# A nanobody against phage protein Gp37/Gp68

The surface this nanobody covers is made of strands, the edge of a helix, and loops in which acidic residues sit beside an arginine and a leucine. It belongs to phage protein Gp37/Gp68 from *Dyadobacter koreensis*, possibly to a single domain of it.

Target sequence: MIVCEPLLERIDLSPYLGDWVESVTVGGESGDEARLCNYNWVLDIRRQCIEADVPFRFKQTGANFVKDGRQYQIKRAIQHAQARKASINTEKRGID

Starting nanobody: EVQLVESGGGLVQAGGSLRLSCVASGISVSTGNLAWYRQPPGNERDWVATILRSQIVYADSVKGRFTVSRDNAKNTLYLQMNSLEPEDTATYYCWDNRNNIWGQGTLVTVSS

Backbone model:
């Protein structure tokens, strides 16, 4: 399992993705001085995971989050719920 | 009381450069959660860049062309805009996320 938490920049995981990788989990930084997470970085990792046939999880947004041209302050209590609302998680490699 | 005052806008030819300033009072630019936004004519405000204590993040559309910096002694945030395109035409705003305070904006017009 690969964990990108806190995700603080765009990352190329493709050299590390293969059949041995169970899943990838990403999330932002929580707390009062949280650094920024950008939804586009999350989606780029998701795309890499899909191309490598590795399950992807968006765990939580973090406290400072940019999506669709806007910056949001997201309270800790809802950071996981907001990530789930995006509905971008992927399943394990499927049934043939 | 938090106040932000932008300046440095103007008319520039495509390919040109401008530097915008945002003078802050009531907060410190060195520790603030500050951003640049822009509002193209007839459109909504759109995020450009954010500066935090130890992080600067740019929108993909401006990355590599725009640079944010600060002068802590003057409590001023800068936006250096290079390789300007007509699509960069907008009113540019400084924003304090923590207090939800906006400046009055400075107009940048990029002509072809």
């Amino acid at each position: 399992m690969i964990v990108c938490e806190p995700l603080l920049e765009r990352i190329d995981l493709s050299p590390y993705l293969g059949d041995w990788v169970e899943s990838v989990t990403v999330g932002g930084e929580s707390g009062d001085e949280a650094r920024l997470c950008n939804y586009n970085w999350v989606l780029d990792i998701r795309r890499q995971c899909i191309e490598a046939d590795v399950p992807f999880r968006f765990k939580q947004t973090g406290a400072n989050f940019v999506k669709d041209g806007r910056q949001y302050q997201i309270k800790r209590a809802i950071q996981h719920a907001q990530a789930r609302k995006a509905s971008i998680n992927t399943e394990k490699r499927g049934i043939d | 009381e938090v106040q932000l005052v932008e300046s440095g806008g103007g008319l520039v030819q495509a390919g040109g450069s401008l530097r915008l300033s945002c003078v802050a009072s009531g907060i410190s630019v060195s520790t603030g959660n500050l951003a640049w936004y822009r509002q193209p004519p007839g459109n909504e405000r759109d995020w450009v860049a954010t500066i935090l204590r130890s992080q600067i993040v740019y929108a993909d559309s401006v990355k590599g062309r725009f640079t944010v910096s600060r002068d802590n002694a003057k409590n001023t945030l800068y936006l250096q805009m290079n390789s300007l395109e007509p699509e960069d035409t907008a009113t540019y705003y400084c924003w304090d996320n923590r207090n939800n305070i906006w400046g009055q904006g400075t107009l940048v017009t990029v002509s072809s």

All structures and binding changes described here are computed predictions, not laboratory observations. Residues are numbered sequentially along each chain, not by an antibody scheme. Mutations are always in the binder, and each mutant is compared with the parent sequence, the best design up to that point.

## The strand face and neighbouring loops

What does N33S+T50V do in CDR1 and CDR2?

It is predicted to weaken binding greatly. Binder Asn33 and Thr50 both hydrogen-bond to target Gln71, and Thr50 also rests against target Leu36. Serine is shorter and valine has no hydroxyl, so those bonds may be lost, though the mutant cannot be placed reliably.

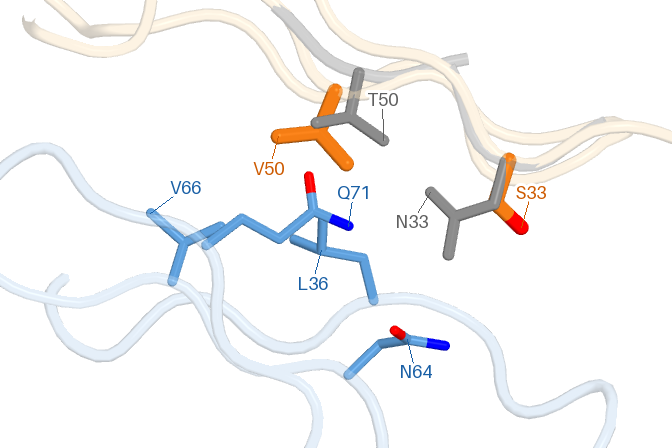
N33S+T50V laid onto the parent's pose, with old side chains gray, new ones orange, and target Leu36, Asn64, Val66 and Gln71 blue. In every panel, a dashed line is a polar contact in that particular model; the description keeps to bonds found in a majority of the models.

How does N97D, in CDR3, fare?

Predicted affinity is far lower. Binder Asn97 only grazes target Asn64, Gln71 and Gln73, yet aspartate leaves no convincing bound arrangement. The shapes are similar, so the new charge or the lost hydrogen-bond donor may be responsible.

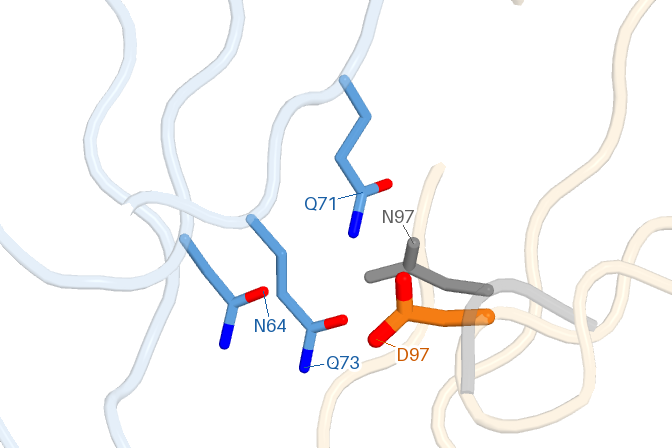
N97D laid onto the parent's pose, near target Asn64, Gln71 and Gln73.

What follows from S54I+Q55Y+V57A in CDR2?

This mutant is much less likely to bind, by the model. Binder Gln55 hydrogen-bonds to the backbone of target Leu8 and Leu36, Val57 touches target Leu36 and Trp41, and Ser54 skims target Arg35. Tyrosine probably cannot reproduce the glutamine's bonds, but the mutant's placement is uncertain and no mutation is isolated.

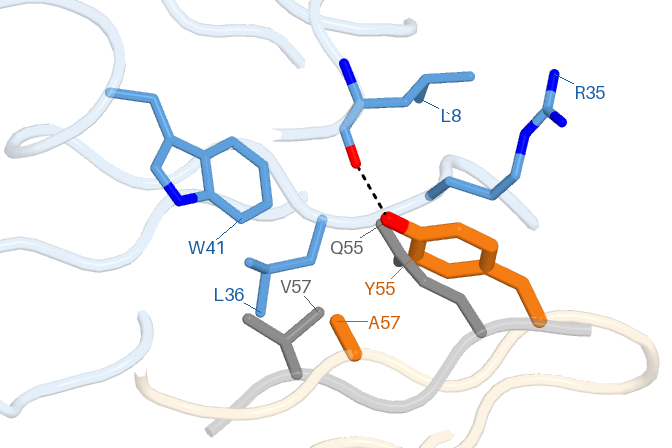
Q55Y and V57A with target Leu8, Arg35, Leu36 and Trp41.

And N97R?

Binding is predicted to weaken sharply. The asparagine's faint contacts give way to no dependable complex. With both charges faring badly at binder position 97, the uncharged target amides nearby may prefer a neutral partner.

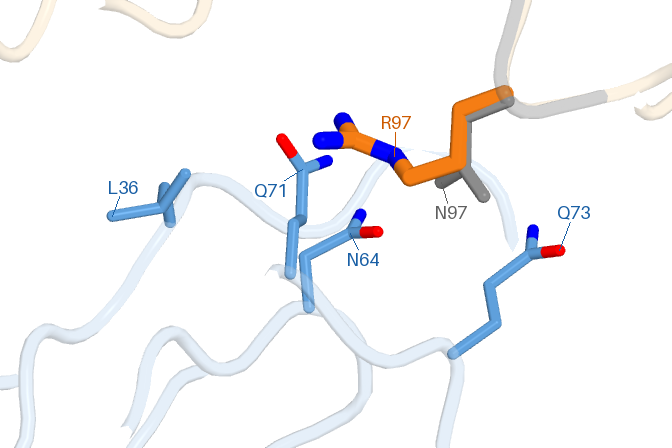
N97R laid onto the parent's pose, near target Asn64, Gln71 and Gln73.

What happens when CDR3 carries W95L+N97Y?

Predicted affinity is much lower, and the binding geometry is unresolved. Binder Trp95 lays its broad ring against target Gln71. Leucine offers less surface, and tyrosine may crowd position 97; either could account for the result.

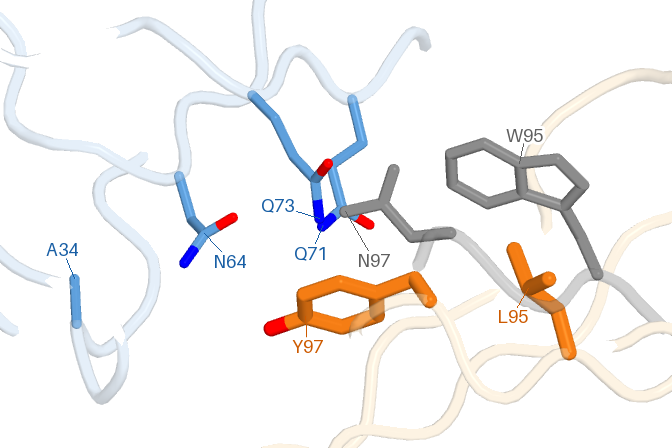
W95L+N97Y with target Ala34, Asn64, Gln71 and Gln73.

## CDR2 around target Arg35, Leu36 and Trp41

What do the aromatic side chains of L52F+V57W bring?

By the model, they make the nanobody far less likely to bind. Binder Leu52 lies against target Arg35, and Val57 against target Leu36 and Trp41. No trustworthy complex emerges with the rings, perhaps because one or both are too bulky.

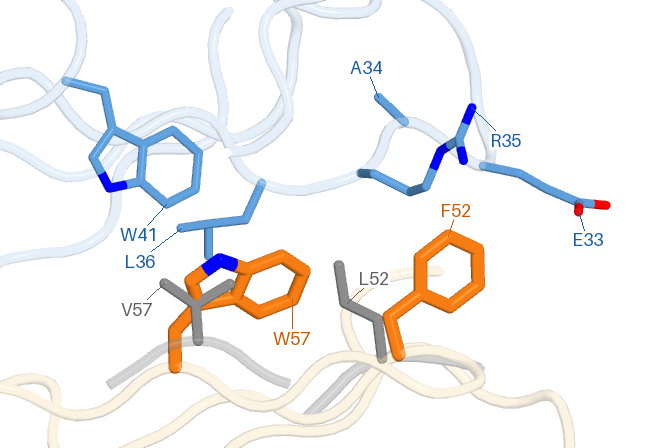
L52F+V57W with target Arg35, Leu36 and Trp41.

What does V57A do alone?

Predicted affinity is about the same. Alanine gives up target Leu36 but still reaches Trp41, so a small nonpolar side chain seems sufficient. This shifts suspicion for the earlier triple mutant toward S54I or Q55Y.

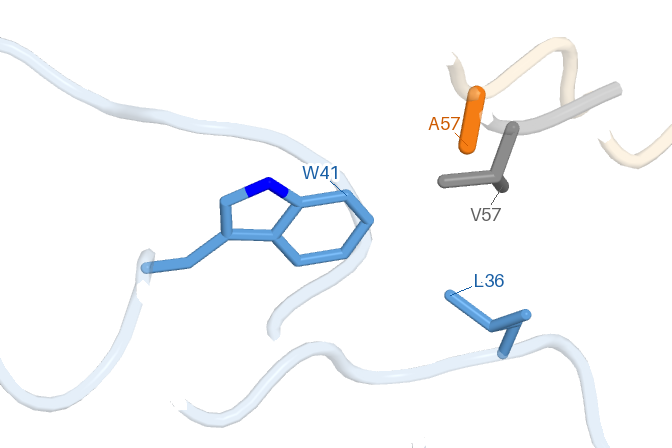
V57A beside target Leu36 and Trp41.

How does the isomer swap L52I turn out?

It is predicted to strengthen binding and joins the parent sequence. Isoleucine touches target Arg35 as leucine does, but neighbouring binder Arg53 gains a salt bridge to target Glu29 and a hydrogen bond to the Glu33 backbone, while approaching the like-charged Arg35. Branching nearer the backbone may reposition the loop.

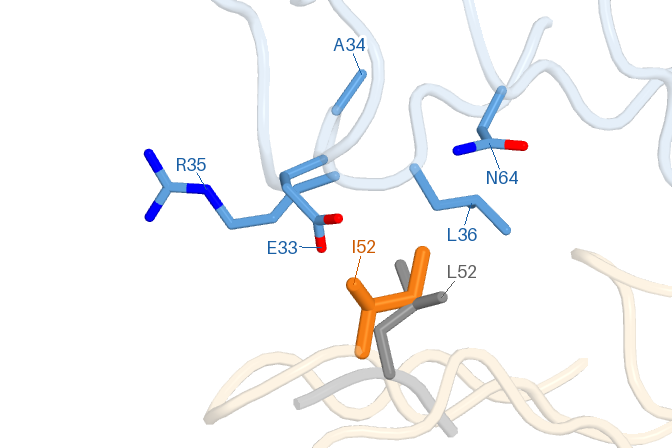
L52I with target Glu33, Arg35, Leu36 and Asn64.

What about V57T?

Predicted affinity is lower. Threonine keeps valine's contacts with target Leu36 and Trp41, so the contacts alone give no explanation. Since alanine is tolerated, the likely cost is a polar hydroxyl against a hydrophobic patch.

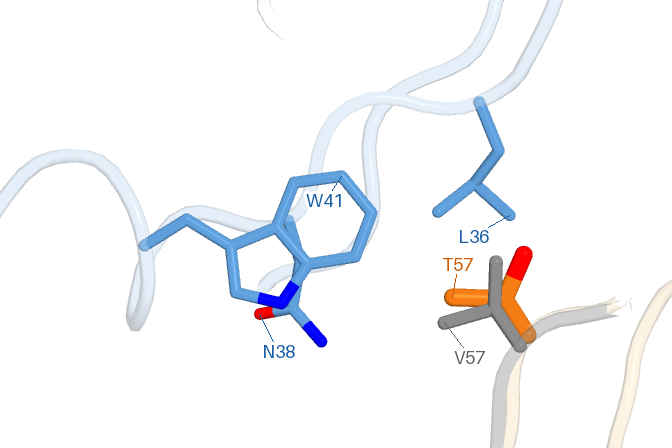
V57T with target Leu36, Asn38 and Trp41.

## The charged loop and the interface rim

What is the effect of R53K in CDR2?

Predicted binding is essentially unchanged. Lysine keeps the hydrogen bond to the target Glu33 backbone, but loses both the Glu29 salt bridge and the close approach to Arg35. Lost attraction and relieved repulsion may cancel.

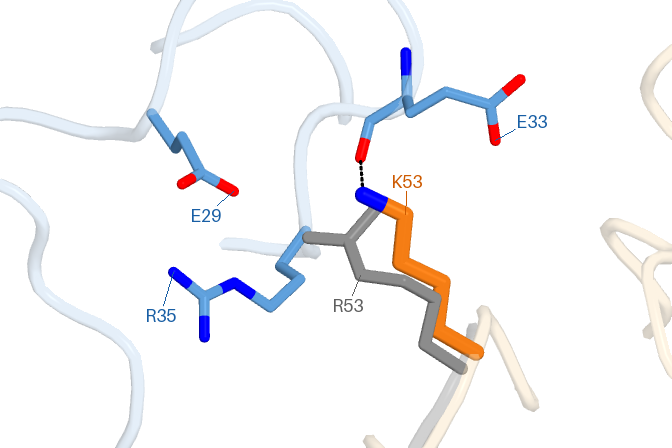
R53K with target Glu29, Glu33 and Arg35.

How does R53K+S54D+R98K compare?

It is about as likely to bind as the parent sequence, by the model, and is not kept. Binder Ser54 has no lasting contact, whereas Asp54 forms a salt bridge with target Arg35. The lysines, however, lose the bridges from binder Arg53 to target Glu29 and from CDR3's Arg98 to target Glu33, possibly offsetting that gain.

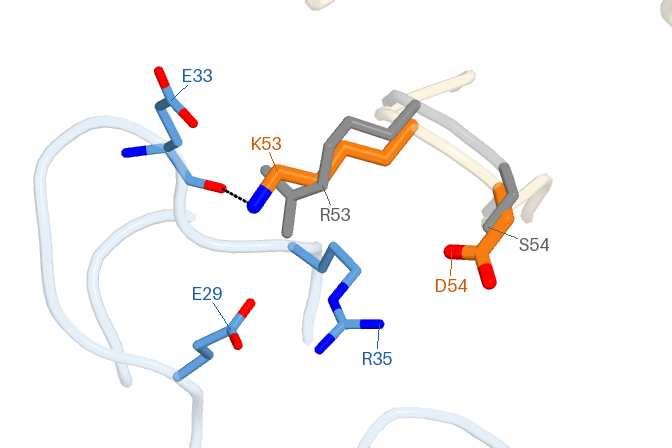
R53K and S54D with target Glu29, Glu33 and Arg35.

What comes of S30L+R53K+N97Q, spread over all three CDRs?

Predicted affinity is higher, and this mutant becomes the parent sequence. Binder Asn97, which by now bonds to target Asn64 and touches Gln73, becomes a glutamine that hydrogen-bonds to Gln73. Binder Lys53 holds the target Glu33 backbone without the Glu29 bridge, Leu30 makes no stable contact, and framework Asp60 gains a bond to target Asn40. The longer amide may help, but the credit belongs to the set.

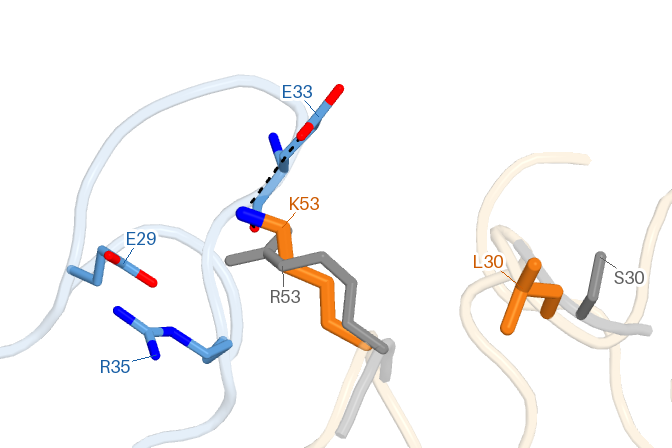
R53K and S30L, with target Glu29, Glu33 and Arg35.

Where does K53R+V57T+R98K lead?

It is predicted to weaken binding. Binder Arg53 regains its bridge to target Glu29 and its like-charge encounter with Arg35, while Lys98 turns a glancing contact into a bridge with target Glu33. Thr57 keeps valine's partners and is the natural suspect, given its result alone. Extra salt bridges do not ensure higher predicted affinity.

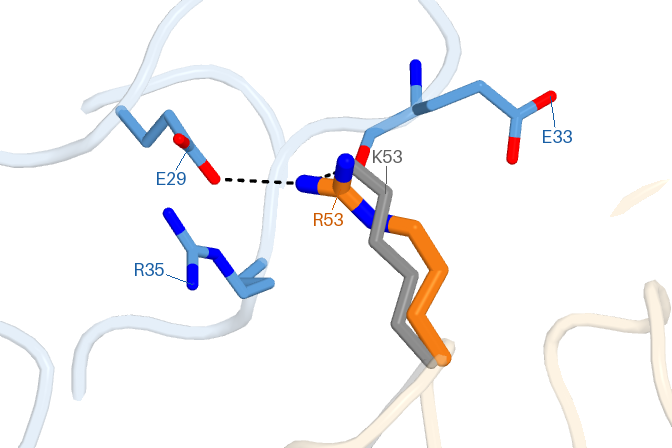
K53R with target Glu29, Glu33 and Arg35.

What does T31S do in CDR1?

Predicted affinity stays level, and the parent sequence stands. Neither threonine nor serine holds a contact with the target, which probably explains why the methyl group matters little.

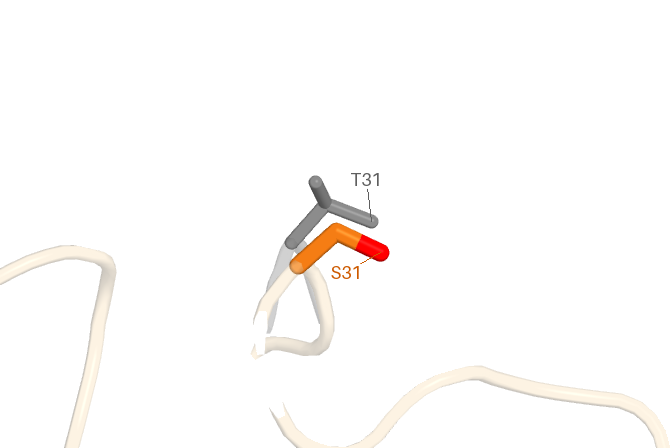
T31S, with no target residue close enough to draw.

## CDR2 and CDR3 across the site

What happens with I52L+Q97N, which restores two starting residues?

The mutant is much less likely to bind, by the model. Leu52 keeps target Arg35 but loses Asn64, and Asn97 lacks the hydrogen bond to target Gln73. Binder Lys53 also releases target Glu33, and binder Asp60 releases target Asn40. A regained bond from binder Asn33 to target Gln71 apparently cannot compensate.

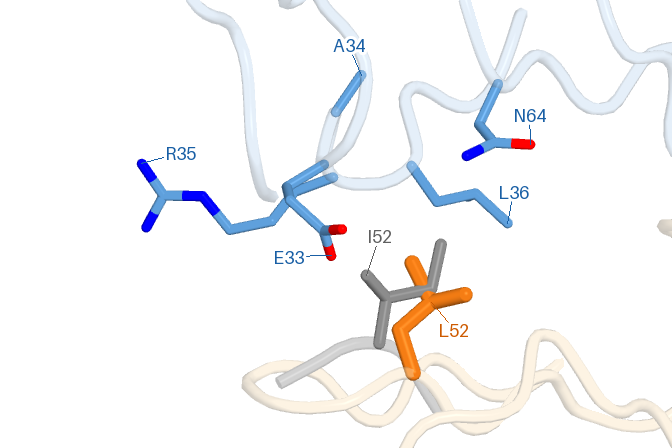
I52L with target Glu33, Arg35, Leu36 and Asn64.

How does I52E+W95P+R98T fare?

Binding is predicted to weaken greatly, with no credible placement on the target. Binder Ile52 ordinarily touches target Arg35 and Asn64, Trp95 covers target Gln71, and Arg98 just brushes target Asp32 and Glu33. Glutamate puts charge in a packing position, and proline removes the ring and may distort the backbone; their effects cannot be separated.

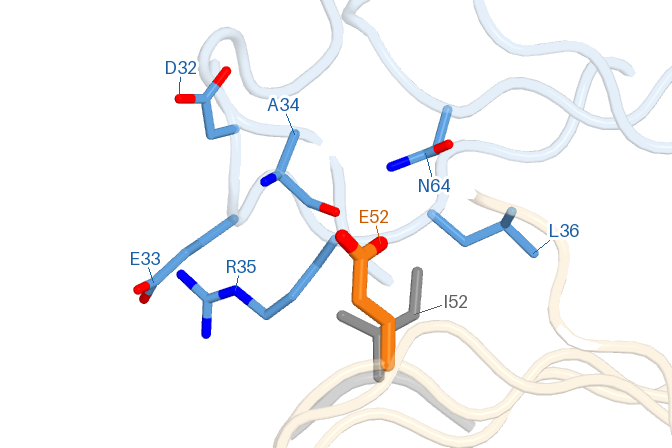
I52E laid onto the parent's pose, near target Asp32, Glu33, Arg35 and Asn64.

What does S54D+V57A do in CDR2?

Predicted affinity is higher, and both mutations are kept. Asp54 pairs with target Arg35 where serine has no steady partner, and Ala57 retains target Trp41 while leaving Leu36. V57A alone is neutral in an earlier background, so the salt bridge is a plausible contributor, though S54D is never tested alone.

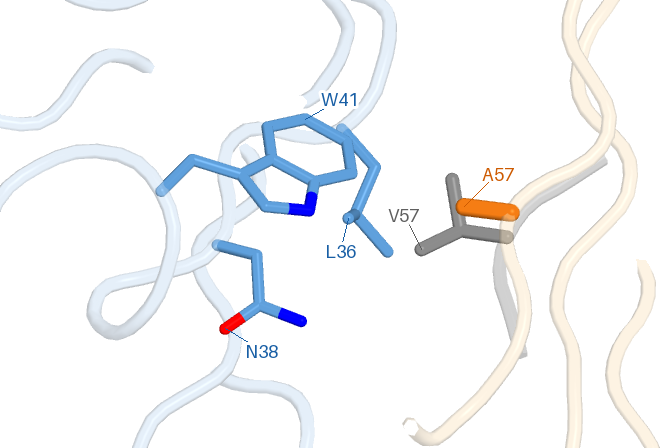
V57A with target Leu36, Asn38 and Trp41.

## The whole interface

The best design carries S30L+L52I+R53K+S54D+V57A+N97Q. Its predicted affinity is far higher than the starting nanobody's, and its interface is modelled with moderate confidence.

Final sequence: EVQLVESGGGLVQAGGSLRLSCVASGISVLTGNLAWYRQPPGNERDWVATIIKDQIAYADSVKGRFTVSRDNAKNTLYLQMNSLEPEDTATYYCWDQRNNIWGQGTLVTVSS

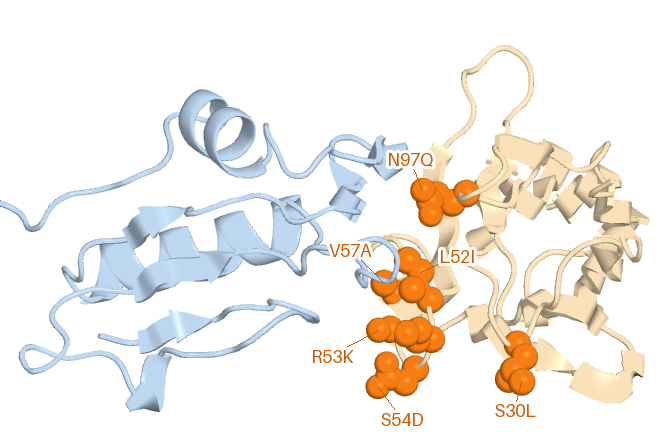
The final complex, with the target pale blue, the binder pale orange, and side chains that differ from the start as orange spheres.

On the strands, the predictions favor surrounding target Gln71 with hydrogen bonds from binder Tyr37 and Thr50 and the ring of Trp95, while a neutral glutamine at binder position 97 reaches target Gln73. Framework Trp47 covers target Leu36, Val66 and Gly69, and framework Glu44 and Asp60 pair with target Arg70 and Arg10 respectively, although no mutant tests the framework.

Along the target's charged loop, they favor a CDR2 with isoleucine at 52, lysine or arginine at 53 to hold the Glu33 backbone, aspartate at 54 facing Arg35, and glutamine at 55 for backbone hydrogen bonds. Binder position 57, against target Trp41, suits something small and nonpolar.

The predictions disfavor a charge at binder position 97 and threonine at 57. Less certainly, since these mutations come in groups, they also disfavor aromatic bulk at 52 and 57 and the loss of binder Thr50, Gln55 or Trp95.